Design review of an antibody Fv against a Micromonospora SH3 domain-containing protein

Target, the SH3 domain-containing protein: MLSLTAAPAHASWHAANVGGSGVNVRDCYHPTNPPWPGTSCRLQATLAPGTAVHVVCQYVGELVNGDTIWDYIVYPGGEGYAADYYLDTHTTWYRMPWVDECDY

Starting Fv, heavy chain (HC) and light chain (LC): VH: EVQLEESGPELVRPGTSVKISCKASGYTDRINWIGWVKQRPGHGFEWIGDINLFFGFTTNNEKFRGKAILTADTSSSTAYMQLSSLTSEDSAVYFCARRQRGTFEYAYWGQGTSVTVSS VL: DIVLTQAAFSNPVTLGASASISCRSSKSLVDSDISPYFYWYLQKPGQSPQLLIYQISNRASGAPDRFSGSGSGTDFTLRISRVEAEDVGVYYCAQSYDGTYTFGGGTKLEIK

This is the structural model for those sequences.
């Protein structure tokens, strides 16, 4: 049975893949709000190109190669912030409107 | 508040398998990881692995490879652990616990499931 | 593998006195670029574990303020000021620095 809907999924998260450069996953947890993701955050892991990840929320943080968006990702083996520039999200200037803003 | 309810006690025979459950209720999100921990007298706690309830991803202790398989049913917010090829060394209390986002502590624990492997 | 070592019991303590529980890691756990994934849990007789301290020194919600944690490198300490009867149980340190979890063997606190 084919669905006639071309409407976007109602998920508040986005599936993405790590781009050709790989990506660093970072712990930017700050219990005294707000989060401010950036390259000074602790390195948790480095993901290889092509790794599938789930972007569960986004936040504005340090500018990386023209992109201020940082993604909180969940993947096999972990979670953390990654600079959106290195993912294949295809947005560079703004949060994806269907993905939640991070509040941690 | 988050609550974790584990399935009841199990009395099973050697060489068989058992599947125990952990149902999460209360506040949940997509970063909801459930860990499983084994406790035996004289052996302390042994971490078995974590599973993400929404995406089904796991992080597993290599020591339990081939012994424990973690699965989840997102629609019921329930994590499962199947133990196979049971021996007396698998007799223990098995806890599930919710791993906190970002800081990774187990802040909420189930009541424990006693598994007794007896001939 | 990171091994956490605890003495099996503390010296018995009188009510109202202070107690300290030590945990030693086989590998240094504190690095200037790494968040501290180190925890303390209490298991009272017949109960599930409960979180007392996360990130070395942060008290969990509901943990009494007489509990405090400290340490760095390989040596970590849980301090209990003014010990109460309800503090009887086994105290476990734990870590998740490499994405795996390990627990110390537990230290039993006894009241005399």
């Amino acid at each position: 049975m084919l669905s006639l809907t071309a409407a976007p999924a109602h998920a508040s998260w986005h599936a993405a893949n790590v781009g050709g450069s790989g990506v660093n996953v970072r712990d930017c947890y700050h219990p005294t709000n707000p989060p401010w993701p950036g390259t000074s955050c602790r390195l948790q892991a480095t993901l290889a190109p092509g790794t599938a990840v789930h972007v569960v929320c986004q936040y504005v943080g340090e500018l990386v190669n023209g992109d201020t968006i940082w993604d909180y990702i969940v993947y096999p083996g972990g979670e953390g912030y990654a600079a959106d520039y290195y993912l294949d999200t295809h947005t560079t200037w703004y949060r994806m409107p269907w993905v939640d803003e991070c509040d941690y | 508040e988050v609550q974790l309810e584990e399935s009841g006690p199990e009395l099973v025979r050697p060489g068989t398998s058992v599947k125990i459950s952990c149902k999460a209720s209360g506040y949940t999100d997509r970063i909801n990881w459930i860990g499983w921990v084994k406790q035996r007298p004289g052996h302390g706690f042994e971490w078995i692995g974590d599973i993400n309830l929404f995406f089904g991803f796991t992080t597993n202790n290599e020591k339990f490879r081939g012994k424990a398989i973690l699965t989840a049913d997102t629609s019921s917010s329930t994590a499962y652990m199947q133990l196979s090829s049971l021996t007396s060394e698998d007799s223990a209390v098995y806890f599930c616990a919710r791993r906190q986002r970002g800081t990774f502590e187990y802040a909420y624990w189930g009541q424990g499931t006693s598994v007794t492997v007896s001939s | 593998d990171i091994v956490l070592t605890q003495a099996a019991f503390s010296n018995p303590v009188t009510l109202g006195a202070s107690a300290s529980i030590s945990c030693r890691s086989s590998k240094s756990l504190v690095d200037s670029d790494i968040s501290p994934y180190f925890y303390w849990y209490l298991q009272k007789p017949g109960q599930s574990p409960q979180l007392l301290i996360y990130q070395i020194s942060n008290r969990a919600s509901g943990a009494p303020d007489r509990f405090s944690g400290s340490g760095s490198g390989t040596d970590f300490t849980l301090r209990i000021s003014r010990v109460e009867a309800e503090d009887v149980g086994v105290y476990y340190c734990a870590q998740s620095y490499d994405g795996t979890y390990t627990f110390g063997g537990g230290t039993k606190l006894e009241i005399k």

The site combined aromatic and aliphatic target residues, including W13, Y29, H54, V56, Y72 and V74, with the charged D27, R42 and E79, spread over strands and loops. Binder residues are marked HC or LC here, unmarked residues belong to the target, and numbering runs sequentially along each chain. Every structure and every effect on binding was computed, and none was measured. Each variant was compared with the template, the best design up to that point. The starting Fv could not be placed reliably on the target.

HC W33P in CDR-H1 with LC I34Y in CDR-L1 came out behind the starting Fv in the prediction. The pair traded an indole for a rigid proline and an aliphatic side chain for a phenol. Neither design had a dependable pose, so contacts could not explain the result.

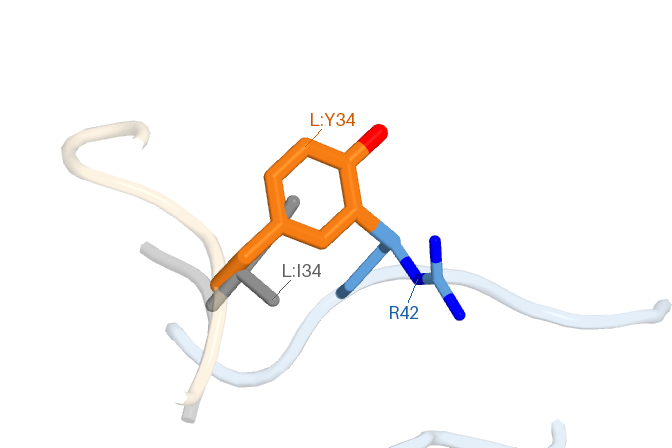
LC I34Y near target R42, with the old binder overlaid on the new pose, the old side chain gray, the new one orange and the target blue. These views use one predicted model apiece and draw its polar contacts as dashes; the text goes by what most predictions agree on, which may be fewer bonds.

HC F55Y and HC F57R, both in CDR-H2, scored below the template. They added a hydroxyl and a positive charge to a hydrophobic loop, but the placement remained too uncertain to interpret.

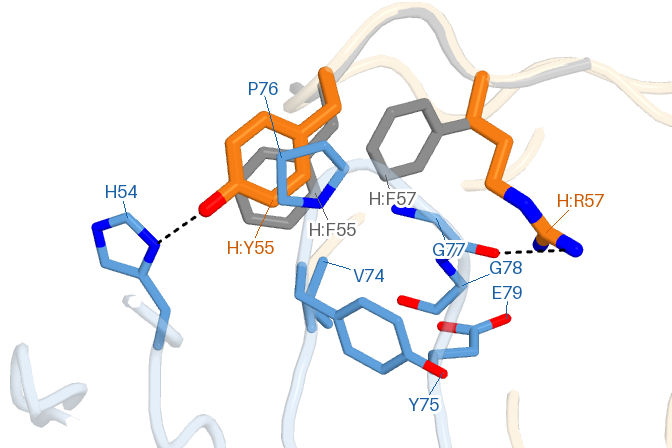
HC F55Y and HC F57R near target H54, V74, Y75 and P76, with the old binder overlaid on the new pose.

With HC I31F in CDR-H1 and LC I34G, predicted affinity fell. One isoleucine became a ring and the other lost its side chain, again without yielding a trustworthy pose.

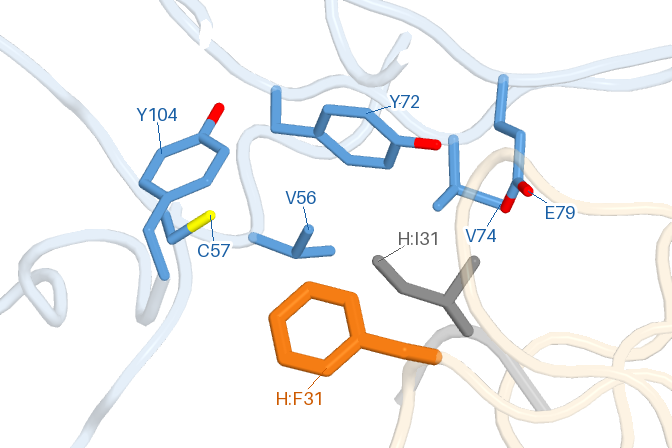
HC I31F with target V56, Y72, V74 and E79.

HC F57Y, LC D33N and LC G99W together improved the modelled interface and became the template. The Fv now had a defined pose. HC Y57 lay against H54, V74, Y75 and P76 and hydrogen-bonded to H54. In CDR-L3, LC W99 supplied a broad ring against D27 and Q44. LC N33 only grazed D27, although removing a negative charge near that acid may have helped. The three contributions could not be separated.

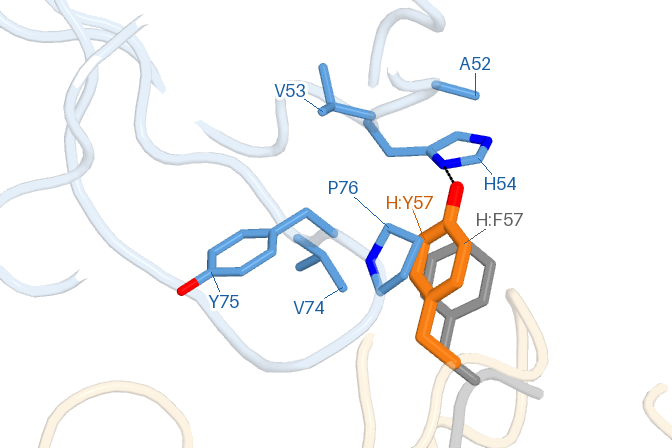
HC F57Y with target H54, V74, Y75 and P76.

HC G102A, LC S35A and LC Y97F scored about level with the template and were not kept. In CDR-H3, HC A102 exchanged the glycine's backbone hydrogen bond to E79 for contact with Y72. LC A35 met Y29 as the serine had, while LC F97 kept the backbone bond to R42 but lost the packing there. Gains and losses may have cancelled.

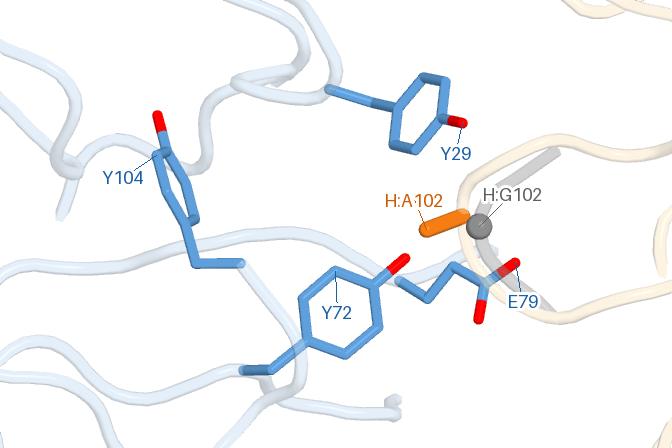
HC G102A with target Y29, Y72 and E79.

HC N52F with HC F104Y came out ahead in the prediction, and both were carried forward. HC N52 had scarcely reached V74, whereas the phenylalanine rested on both V74 and W13, a plausible match for this nonpolar patch. HC Y104 made only glancing contact with Q44 and E79, where HC F104 had packed against E79. Elsewhere, HC R30 gained a bond to the V56 backbone and a salt bridge with D100. The contacts pointed toward HC F52, but neither mutation was tested alone.

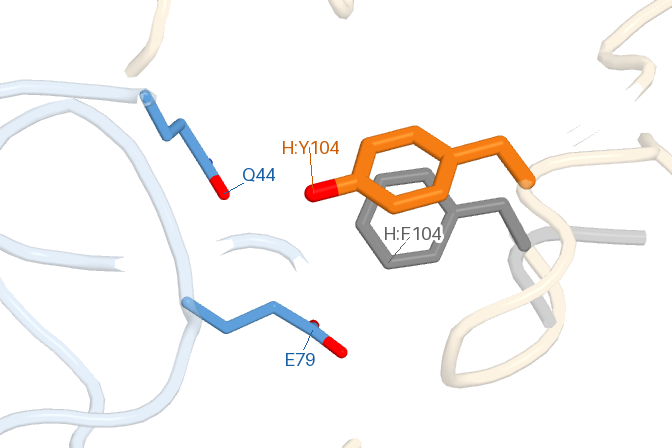
HC F104Y with target Q44 and E79.

HC I31F on its own raised predicted affinity sharply and entered the template. The isoleucine had touched V56 and Y72; the phenylalanine reached W13, displacing HC R30 and HC F52 from it. HC Y104 gained a hydrogen bond to E79, HC W33 packed against E79, and HC Y57 regained packing with H54. Pairing the two aromatics may have seated the whole heavy chain better. The same mutation had scored below the starting Fv when paired with LC I34G, so its value apparently depended on context.

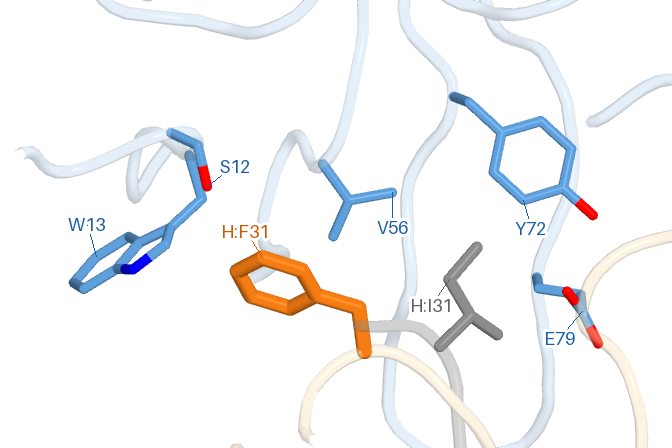
HC I31F with target S12, W13, V56 and Y72.

LC I34G and LC T100K scored above the template and were retained. The glycine gave up the isoleucine's contact with R42, and LC position 100 had no lasting contact before or after. The gains lay around Y29, which left LC S35 and LC P36, packed against HC T103 and HC Y104, and hydrogen-bonded to HC E105. The effect was probably indirect, through a rearrangement that let CDR-H3 engage this tyrosine.

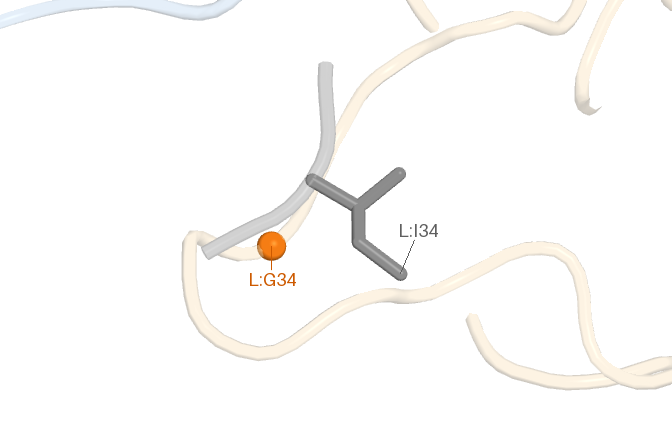
LC I34G, with the old binder overlaid on the new pose and no target residue close enough to draw.

LC Y97W left predicted affinity essentially unchanged, and the tyrosine stayed. Both rings lay against R42, and both residues bonded to it through the backbone. The neighboring LC D98 lost its salt bridge with R42, possibly offsetting any benefit of the larger ring.

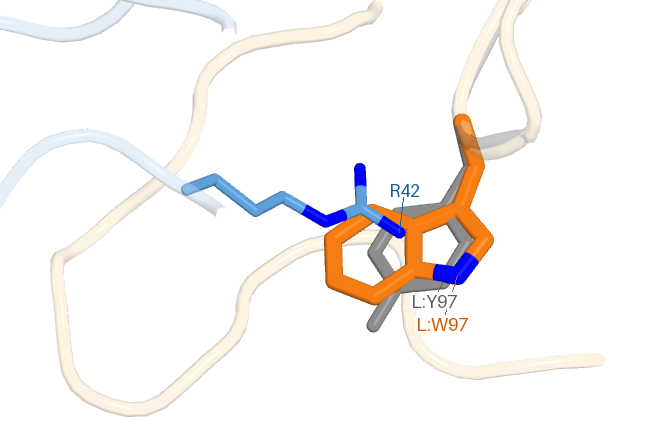
LC Y97W with target R42.

With HC G102Y and LC Y37L, the modelled interface deteriorated. HC Y102 kept the backbone bond to E79 and added contacts with Y72, Y81 and D103, but the pose moved and HC W33 lost its hydrogen bond to Y72. LC Y37 had bonded to D27 and R42 while packing against both and Y29; leucine, with no hydroxyl, only brushed D27 and R42. These losses seemingly outweighed the added contacts.

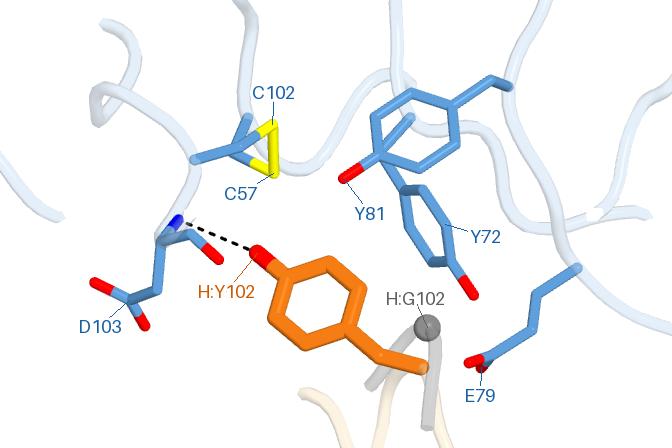
HC G102Y with target Y72, E79, Y81 and D103.

HC R99Y and LC N33S came out far behind in the prediction. The neutral tyrosine could not replace the salt bridge from HC R99 to E79 and hardly touched that residue. LC N33 had by then settled against H30 and bonded to the S40 backbone, and the shorter serine did neither. Either loss could have contributed.

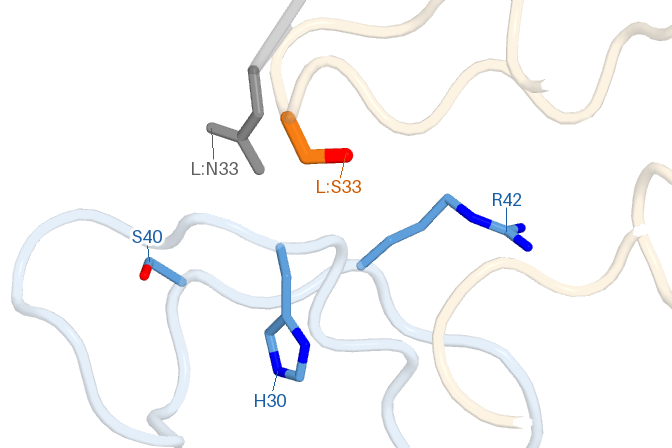
LC N33S with target H30, S40 and R42.

LC N33R with LC Y37I was expected to hurt binding severely. LC R33 left H30 and S40 to lie against R42, another positive side chain. Isoleucine lost both hydrogen bonds of LC Y37 and nearly all its packing, and LC Q55 lost its bond to the Y29 backbone. As with leucine, an aliphatic side chain seemed poorly suited to the space beside D27 and R42.

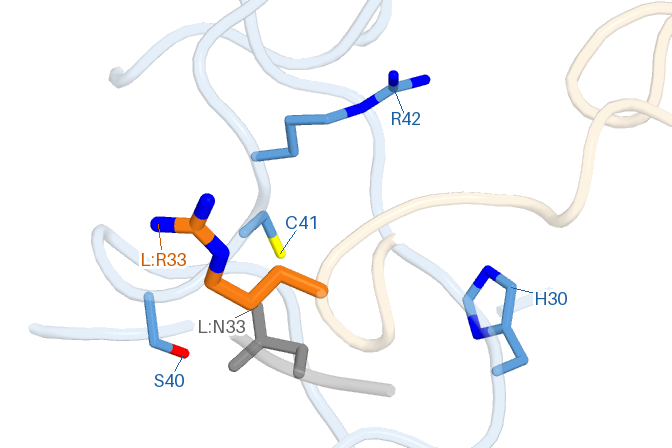
LC N33R with target H30, S40, C41 and R42.

HC F55M and LC P36E lowered predicted affinity. Methionine preserved the phenylalanine's contacts with W13 and H54 but missed V74, suggesting that a flat ring covered this patch better. LC E36 touched P31 where the proline had touched H30. In addition, HC D29 approached the like-charged D103, and HC Y104 lost its bond to E79.

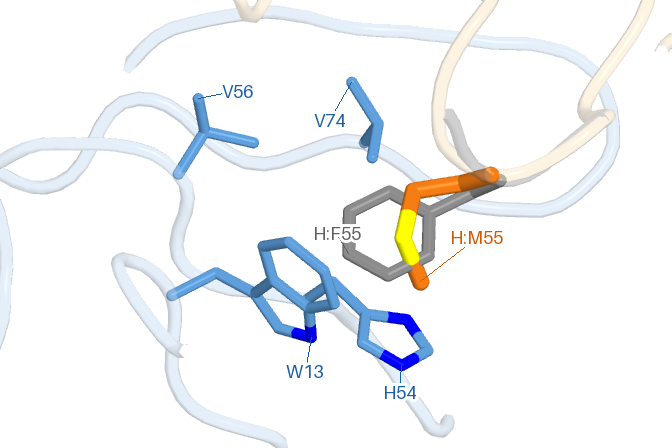
HC F55M with target W13, H54, V56 and V74.

HC F31V with HC Y57F scored far below the template. HC F31 had spanned W13 and V56 in this template, but valine reached only V56. HC F57 retained the tyrosine's packing and, lacking the hydroxyl, lost the hydrogen bond to H54. The Fv also shifted, suggesting that one or both residues helped fix its position.

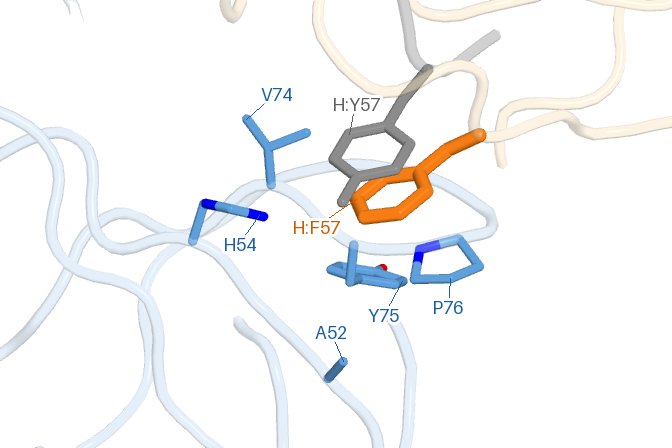
HC Y57F with target H54, V74, Y75 and P76.

After HC R99S and HC Y104E, predicted affinity fell steeply. Serine made no lasting contact in place of the salt bridge to E79. Glutamate gave up the tyrosine's packing with Y29 and E79 and its hydrogen bond, and put a negative charge beside E79. Attraction had probably turned into repulsion, and the pose changed.

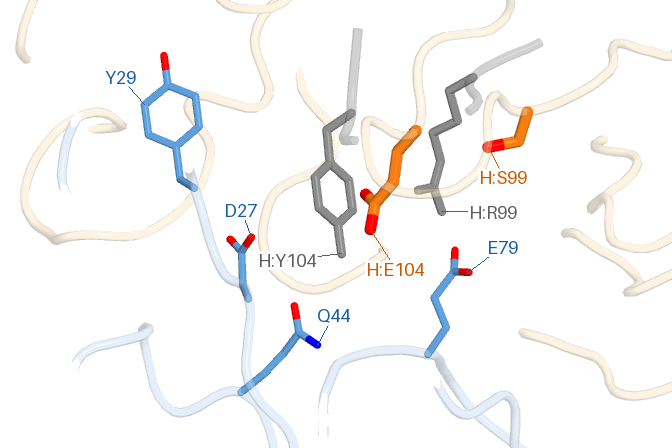
HC Y104E and HC R99S with target D27, Y29, Q44 and E79.

HC T58H and HC G102E made the modelled interface much worse. HC T58 had formed a backbone-to-backbone hydrogen bond with G77, which disappeared with histidine. HC E102 kept its backbone bond to E79 and touched Y72, but brought an acid into the loop facing E79. The pose moved, and HC W33 lost its bond to Y72 and its packing with E79. Either mutation might have driven this.

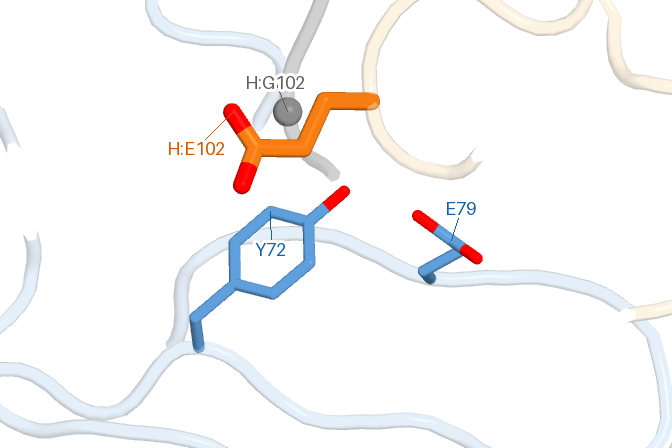
HC G102E with target Y72 and E79.

HC R99N alone came out far behind in the prediction. The short, neutral amide lost the salt bridge to E79 and found no stable partner. The Fv shifted, and HC W33 lost its bond to Y72 while HC F52 left V56. Both losses had also accompanied tyrosine and serine at this position, supporting the inference that HC R99 anchored the surrounding interface.

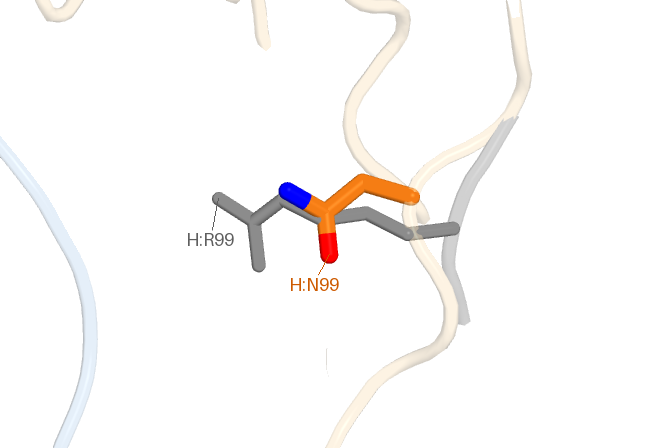
HC R99N, with the old binder overlaid on the new pose and no target residue close enough to draw.

The best design carried HC I31F, N52F, F57Y and F104Y with LC D33N, I34G, G99W and T100K. It scored far above the starting Fv and had a confidently predicted interface.

Its sequence: VH: EVQLEESGPELVRPGTSVKISCKASGYTDRFNWIGWVKQRPGHGFEWIGDIFLFFGYTTNNEKFRGKAILTADTSSSTAYMQLSSLTSEDSAVYFCARRQRGTYEYAYWGQGTSVTVSS VL: DIVLTQAAFSNPVTLGASASISCRSSKSLVDSNGSPYFYWYLQKPGQSPQLLIYQISNRASGAPDRFSGSGSGTDFTLRISRVEAEDVGVYYCAQSYDWKYTFGGGTKLEIK

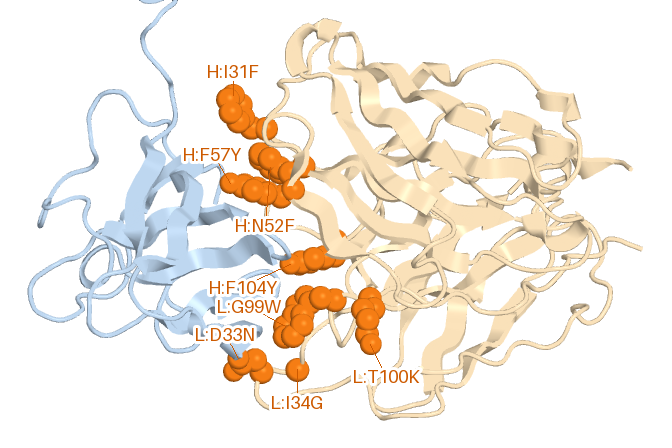
The final complex, with the target pale blue, the binder pale orange and the side chains that differ from the start as orange spheres.

Overall, the predictions favored aromatic coverage of W13, H54, V56 and V74 by phenylalanines at HC 31, 52 and 55, with HC Y57 adding a hydrogen bond to H54. Around E79 they favored the positive charge of HC R99, supported by hydrogen bonds from HC W33, HC Y104 and the backbone of a small HC G102. HC F31 and HC R99 had the firmest evidence, since each was isolated by a single mutation. On the light chain, the preferred arrangement had LC Y37 bridging D27 and R42, LC W99 against D27 and Q44, LC N33 bonded to S40, and LC D31 and LC D98 paired with R42; LC 97 tolerated other aromatics. The predictions argued against replacing HC R99 and, from combined mutations only, against acids at HC 102 or 104, aliphatic residues at LC 37, trimming the heavy-chain aromatics, and disturbing the backbone bond between HC T58 and G77.